# Side-chain swaps in a minibinder against a GFA family protein

A tryptophan offers its broad indole ring at this binding site, close to a positively charged arginine. The target is a GFA family protein from Alphaproteobacteria, and the binder is a helical minibinder of 68 residues. All structures and binding outcomes here come from computation, not measurement.

Target sequence: MTRAEPKRSGGCACGAVRFKTFGEPVRGGLCHCMTCRKAHAAAFNPFLVFTSEQVEIQGEMKAWESSPGYVRWFCPQCGSRVVGGAEGDQEISLGSFDEPGQFAPQYESWVIRKEPWMPQVADIQFEQNRVP

Starting binder sequence: GLEKLFNKAVEKIKKKGGYLTEEEIEEALINYFSAQDPEVLYMPEFKKLLKKAVKELKEYMEEERKKR

Co-folded model of the target and the binder:
Amino acid sequence: MTRAEPKRSGGCACGAVRFKTFGEPVRGGLCHCMTCRKAHAAAFNPFLVFTSEQVEIQGEMKAWESSPGYVRWFCPQCGSRVVGGAEGDQEISLGSFDEPGQFAPQYESWVIRKEPWMPQVADIQFEQNRVP
Amino acid sequence: GLEKLFNKAVEKIKKKGGYLTEEEIEEALINYFSAQDPEVLYMPEFKKLLKKAVKELKEYMEEERKKR
């Protein structure tokens, strides 16, 4: 079978982990939960959701299962949090893409944890996890 | 019923080890049920049992930290 050309690329800060994505993301969000804040050393984590078929990843990554069935993968050399998710989904951190300025989050989750100085970023707001 | 499910979730979090703040415990429990049985999140007694489980885990983690 012939694979379409990848539309975007990215990876960890040191270059040991690289990915290619195909097509458009299923959705994009921005999470304020404490786990995302601590895992990414930031006040929030903007991310793009792809299916497993839309993502190719090269390089060794280490896993942390932060909740049942939800695994966060990071580069063991530099610590970058590149991809996470439950089975079937690949949630790629927006900051891991090579080209900036391509995405905006469509929703925010865990807004009850949002820093008070941070403005509302997306129209759709969830107090906790996104509800489809 | 739902109390038994919370007891299972609490024990699983205890077995992972480590220290979580109250906010992180709440997230861990909600994400546990989102993965295991998301219908539970909408049951009337869920919020009350969640508060009880968060308190239990917070006290457990404070006690375990004192032993070290």
């Amino acid at each position: 079978m012939t694979r379409a050309e990848p539309k975007r690329s990215g990876g960890c800060a040191c270059g040991a982990v690289r990915f290619k994505t195909f097509g458009e993301p299923v959705r994009g969000g921005l999470c304020h939960c404490m786990t995302c804040r601590k895992a990414h050393a930031a006040a929030f984590n903007p991310f793009l959701v792809f299916t497993s078929e839309q993502v190719e990843i090269q390089g060794e990554m280490k896993a942390w299962e932060s909740s049942p069935g939800y695994v966060r993968w990071f580069c063991p050399q530099c610590g970058s949090r590149v991809v996470g998710g439950a089975e079937g989904d690949q949630e790629i951190s927006l900051g891991s893409f090579d080209e900036p300025g391509q995405f905006a989050p469509q929703y925010e989750s865990w807004v009850i944890r949002k820093e008070p100085w941070m403005p509302q970023v997306a129209d759709i707001q969830f107090e906790q996890n996104r509800v489809p | 019923g739902l109390e038994k499910l919370f007891n299972k979730a609490v024990e699983k979090i205890k077995k992972k080890g480590g220290y979580l703040t109250e906010e992180e415990i709440e997230e861990a429990l909600i994400n546990y049920f989102s993965a295991q049985d998301p219908e539970v999140l909408y049951m009337p007694e869920f919020k009350k049992l969640l508060k009880k489980a968060v308190k239990e885990l917070k006290e457990y983690m404070e006690e375990e930290r004192k032993k070290r």

The binder's second helix supplies most of the starting interface. Each variant is compared with the parent, meaning the best design up to that point.

## 1. K16M + Y19E + L20E

The K16M + Y19E + L20E swaps are predicted to compromise affinity severely. In the parent, binder Lys16 in the first helix hydrogen-bonds to the backbone of target Glu65, while binder loop residues Tyr19 and Leu20 make no lasting target contact. The variant cannot be placed reliably, so the contacts do not reveal which swap is responsible. The parent is retained.

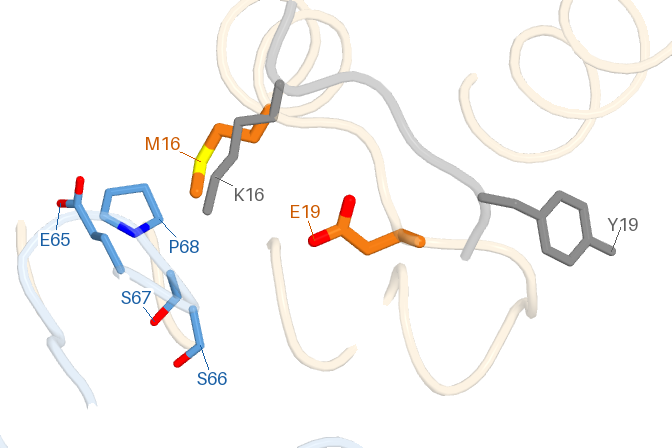
K16M and Y19E near target Glu65 and Pro68, with old side chains gray, new ones orange and target residues blue. In every panel, a dashed line is a polar contact in that particular model; only those that persist from model to model count as bonds in the text.

## 2. E26D + E27Q + I30A

E26D + E27Q + I30A makes modelled binding much worse. In the parent's second helix, Glu26 and Glu27 form salt bridges with target Arg113, and binder Ile30 rests against target Trp110 and Gln128. The variant shortens one acid, neutralizes the other and trims the hydrophobic side chain. Any of these could contribute, and its binding geometry is uncertain. None is carried forward.

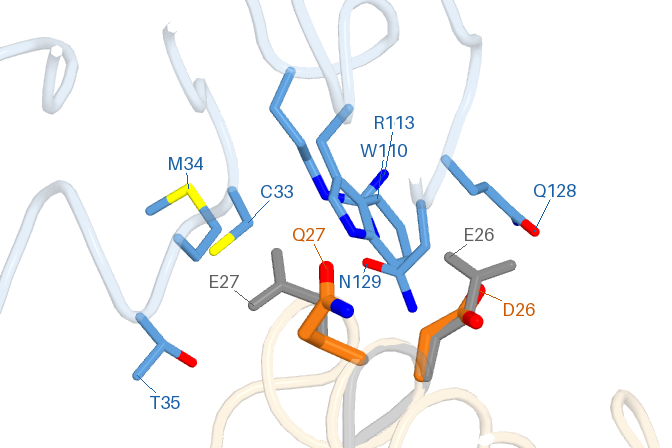
E27Q and E26D laid onto the parent's pose, with target Met34, Thr35, Trp110 and Arg113.

## 3. E27V

E27V is strongly unfavorable for predicted binding. Besides pairing with target Arg113, binder Glu27 nestles against target Cys33, Met34 and Trp110, and hydrogen-bonds to the Met34 and Thr35 backbone and the Thr35 side chain. Valine has neither the charge nor the hydrogen-bond acceptors for this role, which probably explains why no dependable complex emerges. Glu27 stays.

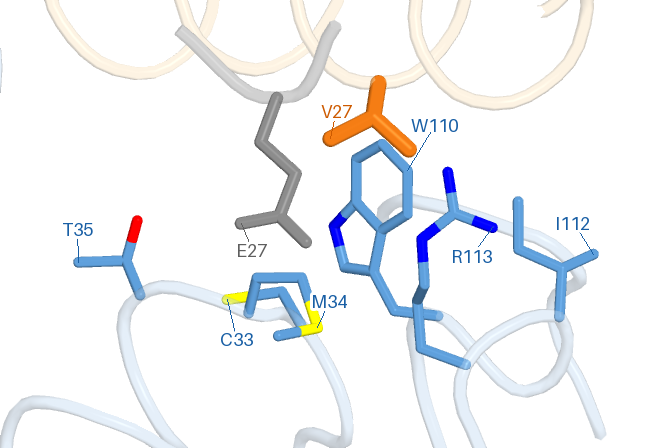
E27V among target Cys33, Met34, Thr35, Trp110 and Arg113.

## 4. K16H + E23W + E27V

With K16H + E23W + E27V, binding is expected to fall far below the parent's. Binder Lys16 originally bonds to the target Glu65 backbone, and binder Glu23 lies against target Arg113, with a backbone hydrogen bond to it. The new contacts are unresolved. Because E27V is so damaging alone, little can be inferred about its companions except that they do not rescue it. The parent stands.

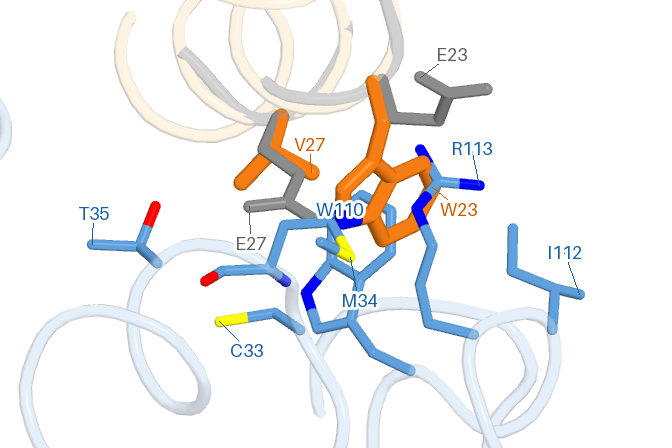
E27V and E23W overlaid on the parent's pose, near target Met34, Trp110 and Arg113.

## 5. E26K + A35V + Q36R

Where E26K + A35V + Q36R is made, computed affinity drops sharply. Binder Lys26 puts a positive charge where glutamate paired with target Arg113, so repulsion is plausible. However, binder Ala35, which contacts target Pro68, and Gln36, which only grazes it, also change. Without a trustworthy placement the effects cannot be separated, and all are discarded.

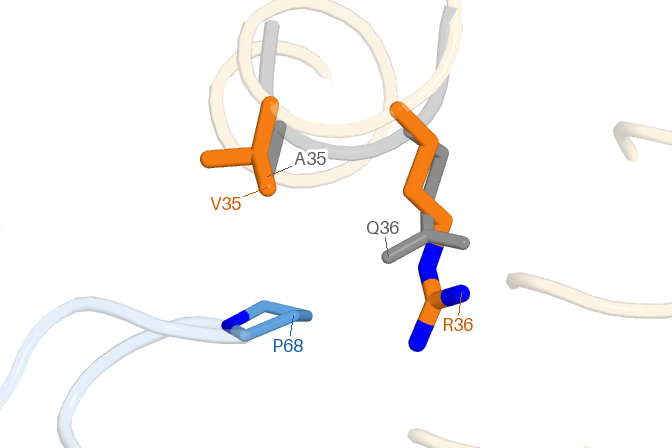
A35V and Q36R laid onto the parent's pose beside target Pro68.

## 6. E24D + N31Q + Y42L

Between the parent and the E24D + N31Q + Y42L variant, the better predicted binder is the parent, which is kept. Its Glu24 forms a salt bridge with target Lys38, its Asn31 hydrogen-bonds to target Asn129, and its third-helix Tyr42 brushes target Val131. Altered side-chain lengths may misalign the polar pairs, but the variant's geometry is too uncertain to confirm this.

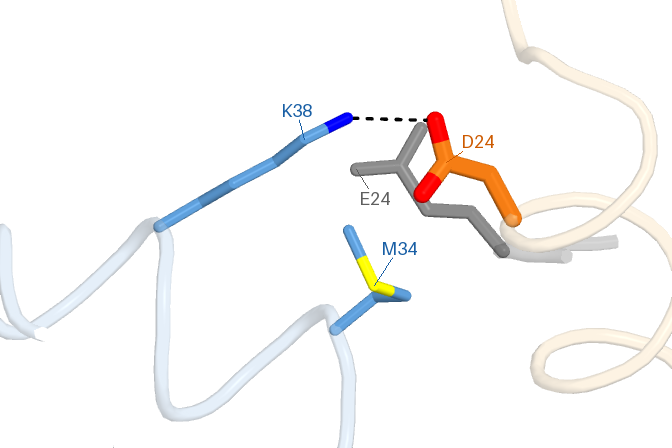
E24D with target Met34 and Lys38.

## 7. E24K

The E24K swap greatly compromises predicted affinity. Binder Glu24 lies along target Lys38 and balances its charge. A lysine here would bring like charges together, a likely reason that the variant finds no well-defined position on the target. Glu24 is retained.

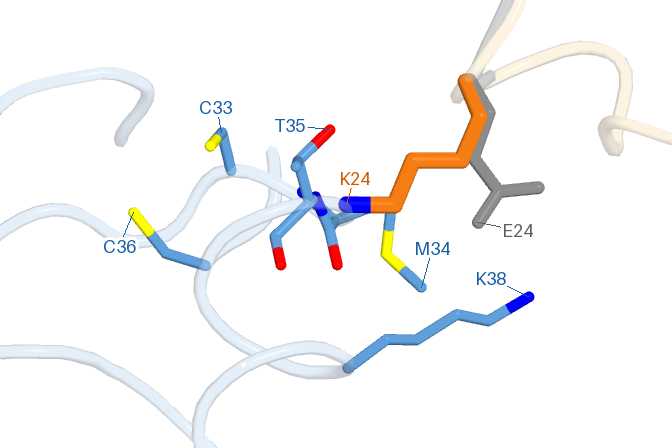
E24K superposed on the parent's pose, with target Met34, Thr35 and Lys38.

## 8. I30Y

I30Y makes modelled binding much better. Binder Tyr30 keeps isoleucine's contacts with target Trp110 and Gln128, and adds both packing and a backbone hydrogen bond with Asn129. Elsewhere, binder Lys12 and Ile13 now meet target Pro68, and binder Glu26 meets target Trp110. The larger aromatic side chain appears to fill this loop surface better and may help seat both helices. This variant becomes the parent.

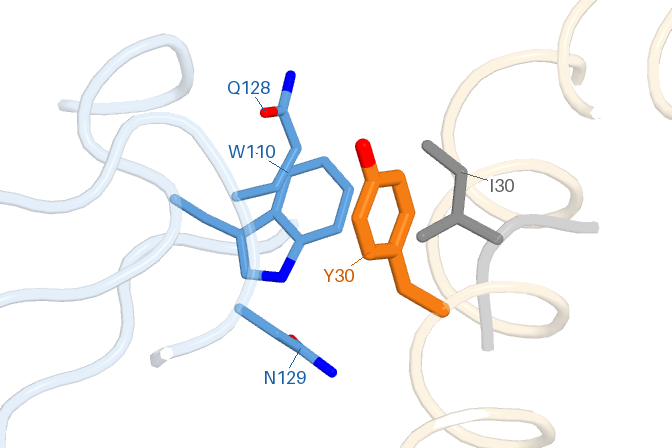
I30Y with target Trp110, Gln128 and Asn129.

## 9. K12R

K12R is essentially neutral for predicted binding. Binder Arg12 leans on target Pro68 as lysine does, suggesting that either long, basic side chain serves in this first-helix position. Binder Ala28 gains a backbone hydrogen bond to target Ser67 without evident benefit. The parent keeps Lys12.

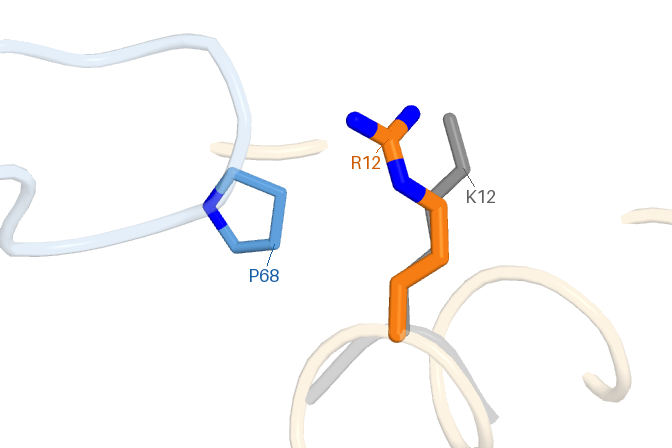
K12R beside target Pro68.

## 10. E24W + E26L + A28N

With E24W + E26L + A28N, binding is expected to decrease steeply. The binder gives up acids that pair with target Lys38 and Arg113, while its Ala28, in marginal contact with target Ser67, grows larger. Lost charge pairing is a reasonable explanation, although the swaps are not isolated and no reliable complex is obtained. The parent is unchanged.

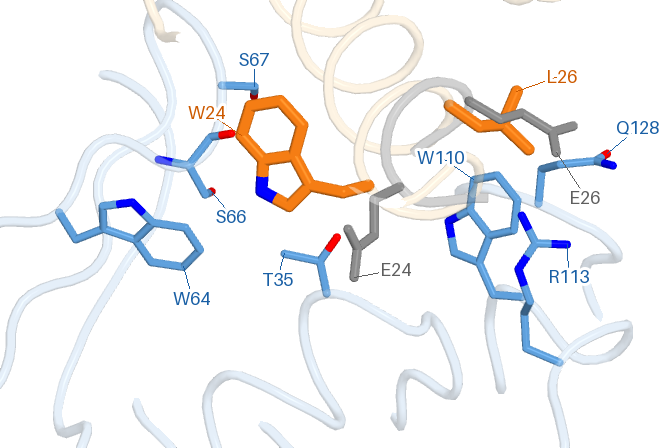
E24W and E26L laid onto the parent's pose, with target Thr35, Ser67, Trp110 and Arg113.

## 11. E27S

Where E27S is made, computed affinity plunges. Serine can hydrogen-bond, but it is uncharged and probably too short to link target Met34, Thr35 and Arg113 as binder Glu27 does. The variant has no convincing placement even with binder Tyr30 present, so polarity alone seems insufficient. The swap is dropped.

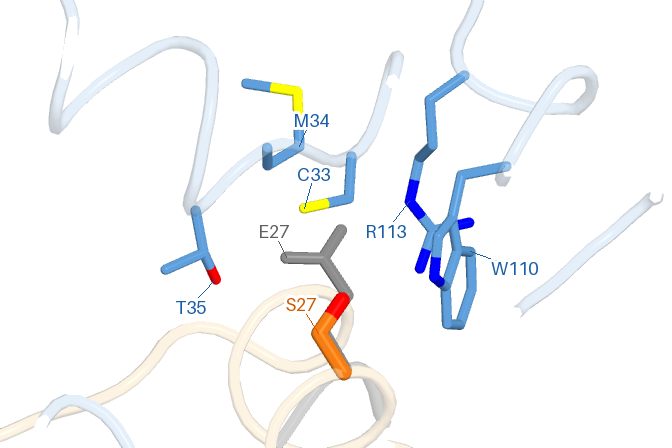
E27S overlaid on the parent's pose, among target Cys33, Met34, Thr35, Trp110 and Arg113.

## 12. E23D + E27R + Q36R

Of the parent and the E23D + E27R + Q36R variant, the parent is by far the better predicted binder and remains in place. Binder Glu23 and Glu27 both engage target Arg113, whereas binder Gln36 merely skims target Pro68 and Gly69. Charge reversal at position 27 is the likeliest cause, but the new contacts are uncertain and the other swaps may contribute.

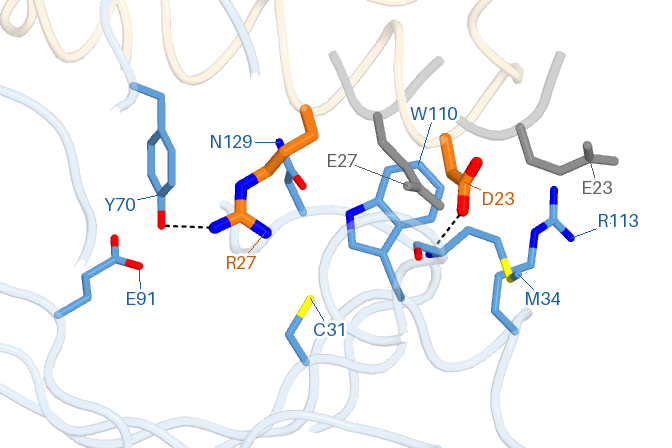
E27R and E23D with target Met34, Tyr70, Glu91, Trp110 and Arg113.

## 13. K16L + N31E + A35R

The K16L + N31E + A35R swaps boost predicted affinity. Binder Leu16 replaces lysine's hydrogen bond to the target Glu65 backbone with packing against that residue, and still touches Ser67 and Pro68. Binder Glu31 loses asparagine's bond to target Asn129, keeps contact with Tyr70 and adds Ser67. Whereas binder Ala35 scarcely reaches target Gly69 and Ala86, Arg35 lies against Tyr70 and Ala86 and forms a salt bridge with Glu91.

Binder Ala28 and Tyr32 also gain backbone hydrogen bonds to target Ser67. In exchange, binder Tyr30 releases target Asn129, and binder Tyr42 loses a bond to the target Pro132 backbone. Closer engagement of the target's strands seems to outweigh these losses, though no single swap can be credited. This variant becomes the parent.

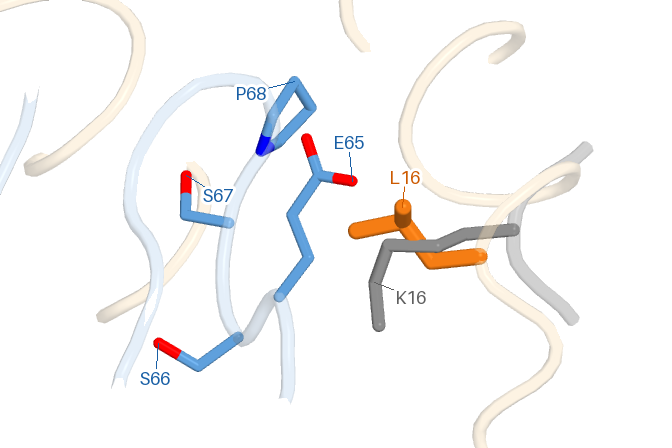
K16L with target Glu65, Ser66, Ser67 and Pro68.

## 14. A28Q

A28Q makes modelled binding worse. Binder Gln28 still touches target Ser67 and adds a hydrogen bond to the Ser66 backbone, but the backbone bonds from binder positions 28 and 32 to Ser67 disappear. The longer side chain may prevent the close approach that alanine allows. Ala28 stays.

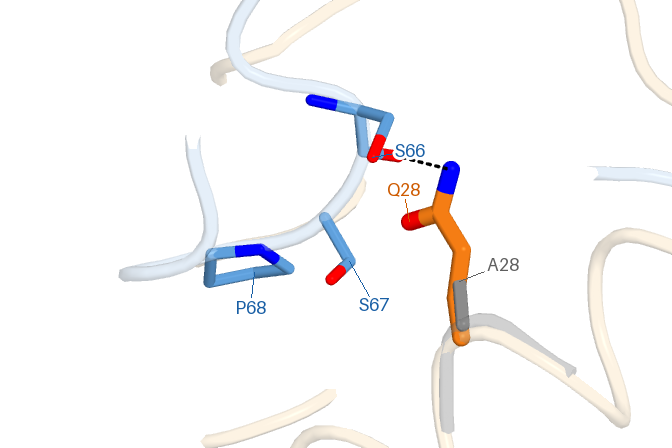
A28Q beside target Ser66, Ser67 and Pro68.

## 15. E24D

E24D is unfavorable for predicted binding. Binder Asp24 preserves the salt bridge with target Lys38 but loses glutamate's packing against it. Neighboring binder Glu23 gains contact with target Met34 and loses its backbone hydrogen bond to Arg113. Length therefore seems to matter as well as charge, and the parent is kept.

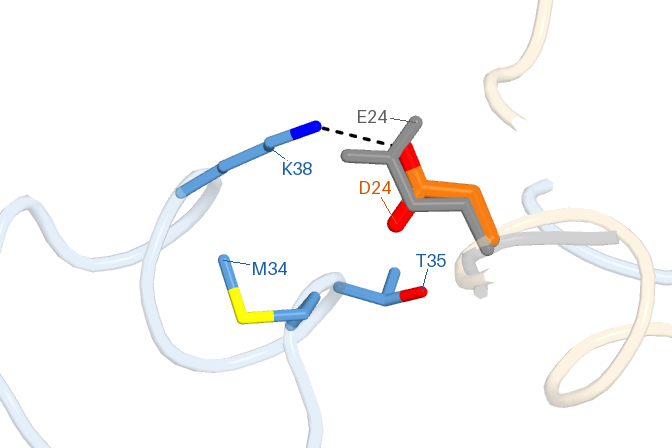
E24D with target Met34, Thr35 and Lys38.

## 16. E27R

With E27R, binding is expected to fall far short of the parent's. Arginine cannot accept the hydrogen bonds that binder Glu27 receives from target Met34 and Thr35, and it would probably repel target Arg113. No credible bound arrangement results, and the swap is not adopted.

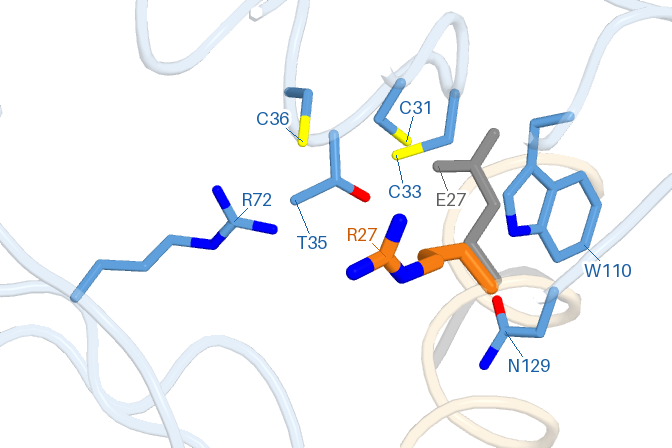
E27R with target Cys33, Thr35, Arg72, Trp110 and Asn129.

## The final design and the target's preferences

The best design overall is variant 13, which carries K16L + I30Y + N31E + A35R and is predicted to bind far better than the starting design, in a confidently modelled complex.

Final binder sequence: GLEKLFNKAVEKIKKLGGYLTEEEIEEALYEYFSRQDPEVLYMPEFKKLLKKAVKELKEYMEEERKKR

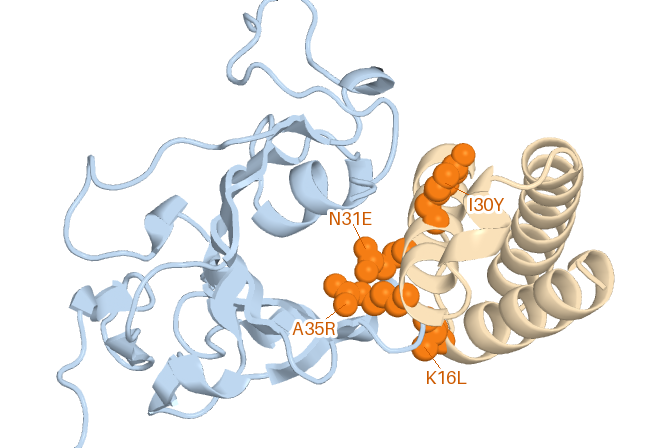
The whole final complex, with the target pale blue, the binder pale orange and side chains that differ from the start as orange spheres.

The predictions favor a helix anchored by glutamate at binder position 27, where its carboxylate links target Met34, Thr35 and Arg113. Valine, serine and arginine each carry a large penalty there. Binder position 24 also favors glutamate, over both aspartate and lysine, against target Lys38. Binder Glu23 and Glu26 engage target Arg113, although neither is tested alone. At binder position 30, beside target Trp110 and Gln128, aromatic tyrosine is strongly preferred to isoleucine.

Toward the target's strands, the predictions favor binder Leu16, Glu31 and Arg35 as a set, combining packing around target Ser67, Pro68 and Tyr70 with a salt bridge to Glu91. Binder position 28 does better with small alanine than with glutamine, while position 12 accepts lysine or arginine. The changes to avoid, by these predictions, are removing or reversing the charge at binder position 27, reversing or shortening the acid at position 24, and crowding the helix's approach to target Ser67.